Minibinder design against a gammaproteobacterial RNA-binding protein

Target sequence: MSLSTKQKTHLRSLCHHLNPVVIVGDAGITPGVLAEITAAIAYHELVKIRLPAGDHTARRQLIDQVCTETDAVLVQTIGRTATFYRRGKKPRIVLPA

Starting binder (85 residues): MSKKEKEKKEREIMRRIHKELLEALKELMGEEVAKKYASYPYDKLTPEQFIAFLLAFMKLLPPESGEAAYIVARYIVQLDREINQ

A model of the two together, with the target as the first chain:
Amino acid sequence: MSLSTKQKTHLRSLCHHLNPVVIVGDAGITPGVLAEITAAIAYHELVKIRLPAGDHTARRQLIDQVCTETDAVLVQTIGRTATFYRRGKKPRIVLPA
Amino acid sequence: MSKKEKEKKEREIMRRIHKELLEALKELMGEEVAKKYASYPYDKLTPEQFIAFLLAFMKLLPPESGEAAYIVARYIVQLDREINQ
């Protein structure tokens, strides 16, 4: 799934209302953490997670893993948080054309 | 695929996942845990609700049951993938 720049901008405007719903610890994307992220994305479509401390490269690797494993797209990163989106079969979030 | 065909496919997927998980829990944790899992009605849940239930059940497992929690986690991911194809 790909999003237009307009669609990403819309999703970013929603992100500041979100609290992280999943905390990724120093062990990274374990099967249990992946299940938590998967369930959150399936239920909420737009999901903010908190990443462990580390440099930019380590955070990017974890972000890429989430995207690959869940088929979600990255919407925004701020500090140690990253927000992901995956459109549901009955979308709850209306995106602009 | 029509809405009815999609819902029927989703129901078949959930039924299969439920049966497989029940058998895995019985083997790993014994009959009491399997019965507790099976006592929860899943047939009225949407796929998203079933995933949420599985996550909640996984978190209720004792910490020493790491293998069982791992298996539940793998079924959550598998169910999500099959539902979203």

The site covers a helical stretch of the target from P31 to Y43, along with E69 and T70 on another helix and the loop residues D71, R86 and K89. The starting binder meets it mainly with helices 3 and 4, pairing its K59, D80 and R81 with the target's E36, R86 and E69, respectively. All structures and binding outcomes here are computed, not measured. Mutations are always in the binder, and each design is built on and compared with the current lead, initially the starting binder.

The variant with E to I at position 48 and L to K at position 55 is likely to bind much less avidly than the current lead. In the lead's helix 3, E48 rests against target A42, and L55 covers target A35, E36 and A39. The variant has no reliably predicted placement. A charged lysine over those alanines is a plausible cause, though the two mutations cannot be judged separately.

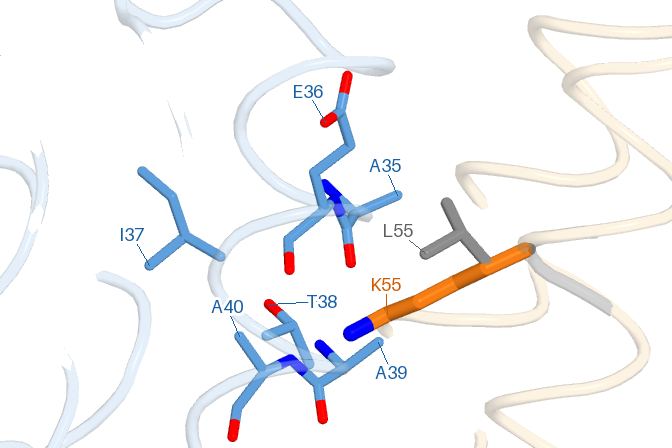
L to K at position 55, overlaid on the earlier pose near target A35, E36 and A39, with the old side chain gray, the new one orange and target residues blue. Throughout, dashed lines are the polar contacts of just the one model drawn; the text follows the consensus of the predictions, so the two can differ.

With I to R at position 76, affinity will probably fall sharply. I76, in helix 4, lies against target A35, and with arginine the model finds no convincing complex. A long, charged side chain presumably cannot replace a compact hydrophobic one over an alanine methyl group.

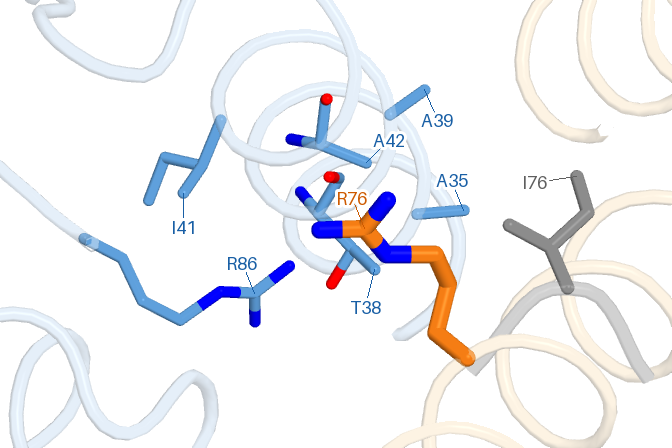
I to R at position 76, overlaid on the earlier pose near target A35, T38 and A39.

A to Y at position 69, together with Y to D at position 70, is expected to strengthen the complex. In helix 4, the binder's A69 has no lasting target contact, whereas Y69 lies on target G32. Glycine leaves backbone exposed that a flat ring can cover, which may explain the gain. The binder's D70 keeps the contact Y70 had with target P31, so either mutation could contribute. Elsewhere, binder K6 now sits near the like charge of target K89. This design becomes the current lead.

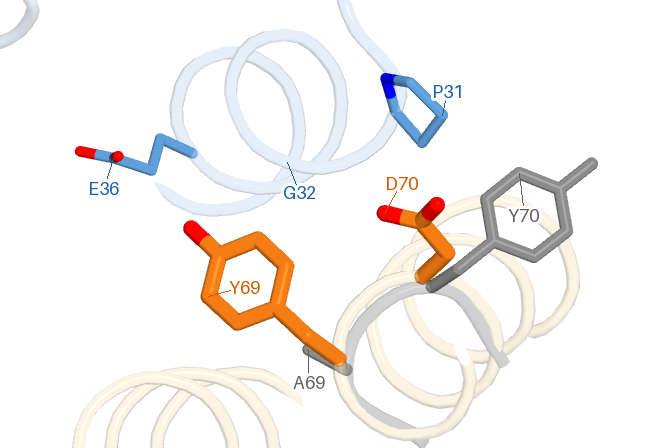
A to Y at position 69 and Y to D at position 70, with target P31, G32 and E36.

The variant with D to E at position 80 is likely to bind far less avidly than the current lead. D80, in helix 4, sits against target T38 and forms a salt bridge with target R86. Glutamate keeps the charge, yet no dependable binding mode emerges. Its extra methylene probably moves the carboxylate out of a closely fitted spot.

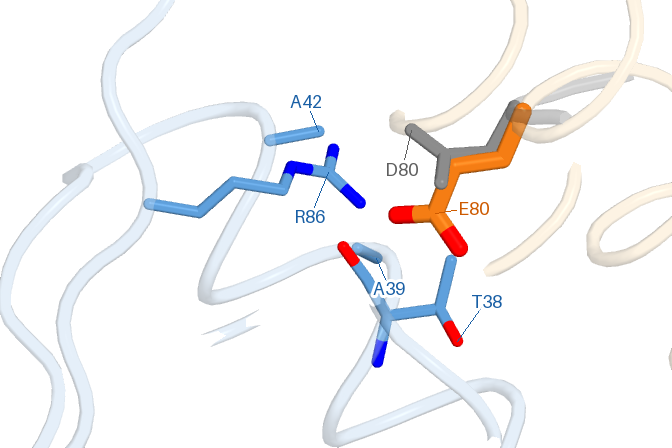
D to E at position 80, overlaid on the earlier pose near target T38 and R86.

With K to L at position 6 and A to Q at position 52, affinity will probably rise substantially. K6, in helix 1, lies against target K89, positive beside positive, while L6 is neutral and only grazes it. In helix 3, A52 makes no consistent contact, but Q52 reaches far enough to hydrogen bond with the backbone of target A39 and rest against target Y43. Relieved repulsion and the new polar contact may both help. The current lead now carries both mutations.

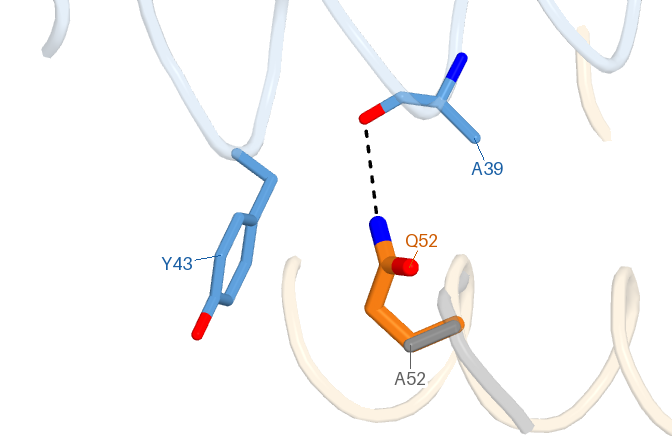
A to Q at position 52, with target A39 and Y43.

Note that N to K at position 84 is expected to weaken the complex. N84, near the end of helix 4, only brushes target R86 and K89. K84 gains a salt bridge with target D71 but also presses against the positive R86, and that repulsion seems to outweigh the new pairing.

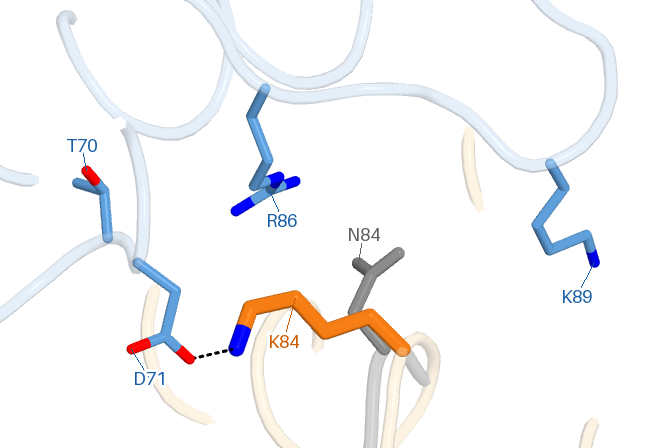
N to K at position 84, with target T70, D71, R86 and K89.

The variant with Y to I at position 40 and I to A at position 76 is likely to bind much less avidly than the current lead. The model cannot place it with confidence. Alanine would give up most of the contact I76 makes with target A35. The binder's Y40, in a loop, has no regular target contact, but it might support the fold, so either mutation could be responsible.

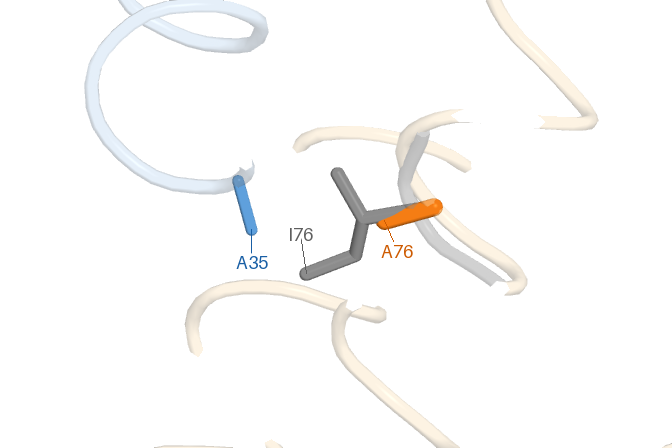
I to A at position 76, with target A35.

With E to Y at position 48 and V to F at position 77, affinity will probably drop steeply. In the current lead, E48 hardly reaches target K89, while V77 in helix 4 sits against target L34. The variant has no well-defined predicted complex. Phenylalanine may be too bulky for the valine's space, although the tyrosine could also interfere.

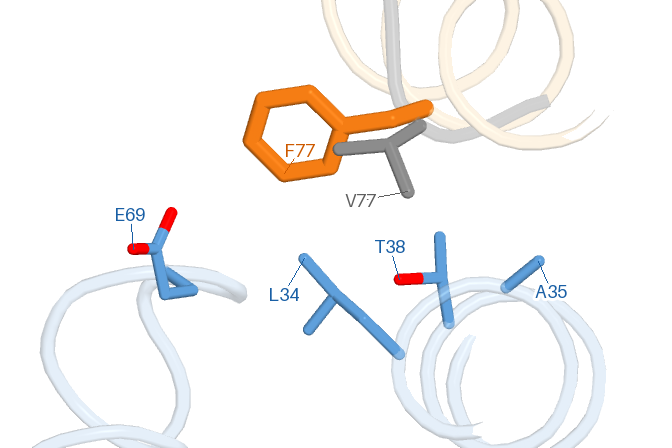
V to F at position 77, with target L34, A35, T38 and E69.

V to A at position 77 is expected to weaken the complex greatly. A77 retains only a trace of the contact V77 makes with target L34. This mutation is made alone, so the valine's branched methyl groups appear to supply important hydrophobic packing.

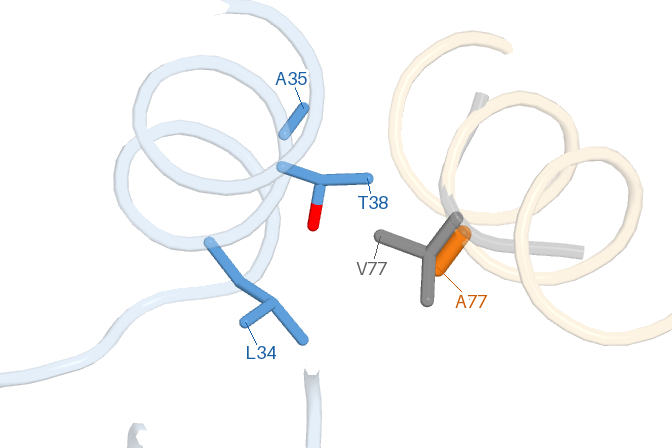
V to A at position 77, with target L34, A35 and T38.

The variant with I to Y at position 83 is likely to bind about as well as the current lead. Both residues, late in helix 4, make a backbone hydrogen bond to target K89. The tyrosine also leans on that lysine, but the salt bridge from binder E10 to K89 disappears. The gain and loss may cancel, and the lead keeps I83.

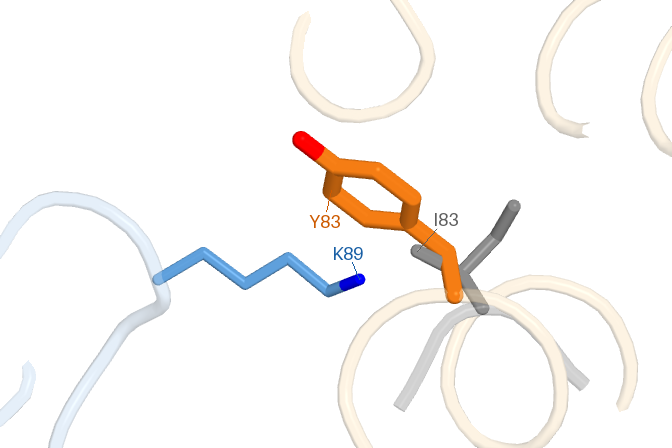
I to Y at position 83, with target K89.

With E to W at position 48 and N to K at position 84, affinity will probably decrease markedly. W48 trades the glutamate's faint contact with target K89 for packing against target A42 and Y43, while binder Q52 loses its hydrogen bond to target A39. K84 pairs with target D71 and bonds to the backbone of target T70, but again lies near R86. The predicted loss exceeds that for K84 alone, suggesting that the tryptophan adds a cost, perhaps by displacing Q52.

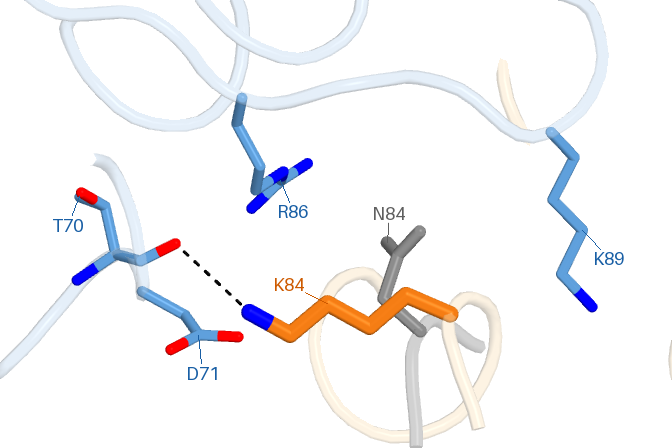
N to K at position 84, with target T70, D71, R86 and K89.

Note that R to K at position 81 is expected to strengthen the complex. Arginine and lysine both form a salt bridge from helix 4 to target E69, so the contacts do not explain the difference. The slimmer lysine may simply fit more easily. K81 is carried into the current lead.

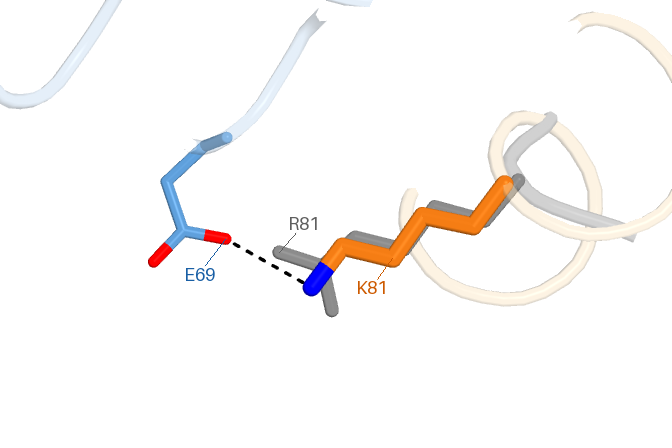
R to K at position 81, with target E69.

The variant with Q to A at position 52 and E to L at position 82 is likely to bind far less avidly than the current lead. A52 gives up the glutamine's hydrogen bond to target A39 and its packing with Y43. Position 82, in helix 4, has no persistent target contact with either residue, yet binder Q85 loses its hold on target E69, T70 and D71. The result fits a useful role for Q52, though the loosened C-terminus may also matter.

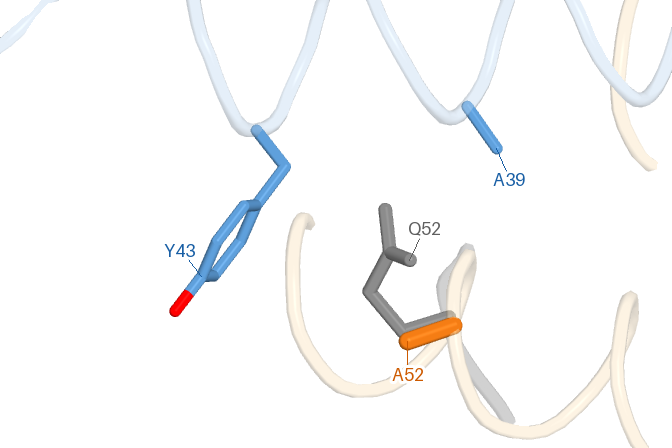
Q to A at position 52, with target A39 and Y43.

With E to Q at position 48 and L to I at position 55, affinity will probably stay put. Position 48 remains marginal, skimming target A42 instead of K89. I55 keeps the leucine's contacts with target E36 and A39 and adds A35. A hydrophobic side chain of the same size seems to serve equally well, and neither mutation is kept.

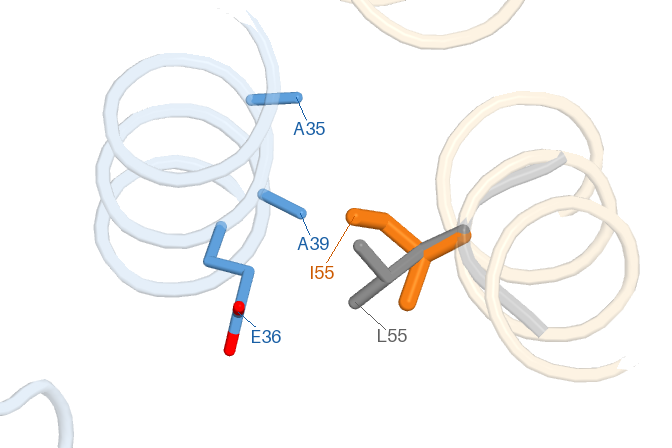
L to I at position 55, with target A35, E36 and A39.

K to P at position 81 is expected to weaken the complex severely. The lead's K81 pairs with target E69, while the proline variant yields no trustworthy placement. Proline removes the charge and lacks the backbone NH a helix needs, so it may also distort helix 4 next to D80.

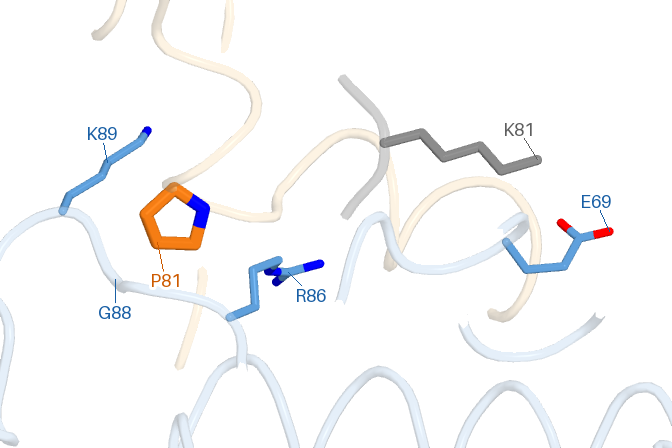
K to P at position 81, overlaid on the earlier pose near target E69, R86 and K89.

The variant with E to Q at position 10 and A to V at position 73 is likely to bind much less avidly than the current lead. In the lead, E10 in helix 1 forms a salt bridge with target K89, and A73 in helix 4 sits against target P31. The variant's position on the target is uncertain. Glutamine removes the charge and valine may crowd the proline. The Y83 design loses the same salt bridge at no net predicted cost, which points tentatively to the valine.

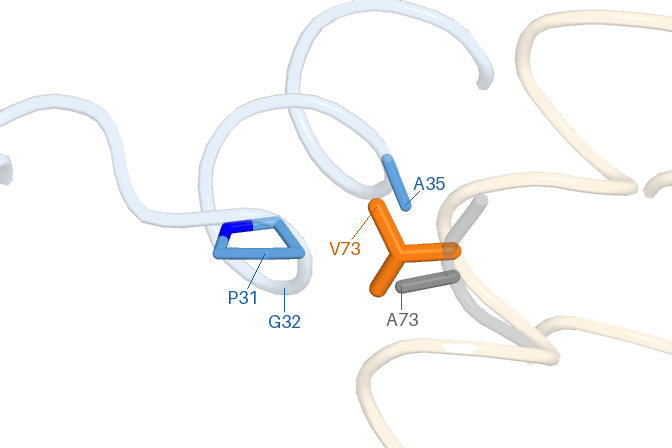
A to V at position 73, with target P31, G32 and A35.

The best design overall carries K to L at position 6, A to Q at position 52, A to Y at position 69, Y to D at position 70 and R to K at position 81. It is predicted to bind far better than the starting binder, with a confidently modelled interface.

Final binder: MSKKELEKKEREIMRRIHKELLEALKELMGEEVAKKYASYPYDKLTPEQFIQFLLAFMKLLPPESGEAYDIVARYIVQLDKEINQ

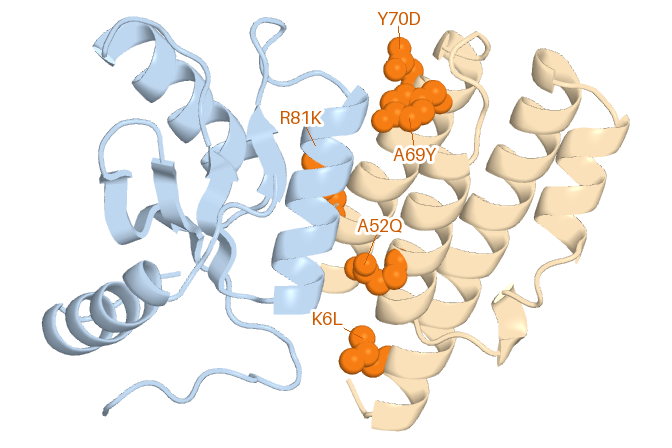
The final complex, with the target pale blue, the binder pale orange and side chains that differ from the start as orange spheres.

Against this target, the predictions favor closely fitted hydrophobic side chains over target L34, A35 and A39: binder I51, leucine or isoleucine at 55, I76 and V77. At the start of that target helix, they favor a small binder A73 against P31 and the binder pair Y69 and D70 on G32 and P31. At its other end, they favor binder Q52 reaching the A39 backbone and Y43. Around this core, the preferred design pairs binder D80 with target R86, K81 with E69, K59 with E36 and E10 with K89, and has a neutral residue at position 6.

The predictions argue against arginine at binder position 76, alanine at 77, glutamate at 80, proline at 81 and lysine at 84. Less certainly, because these mutations appear only in pairs, they also disfavor large hydrophobic residues at 48, lysine at 55, valine at 73, alanine at 52 or 76, and phenylalanine at 77.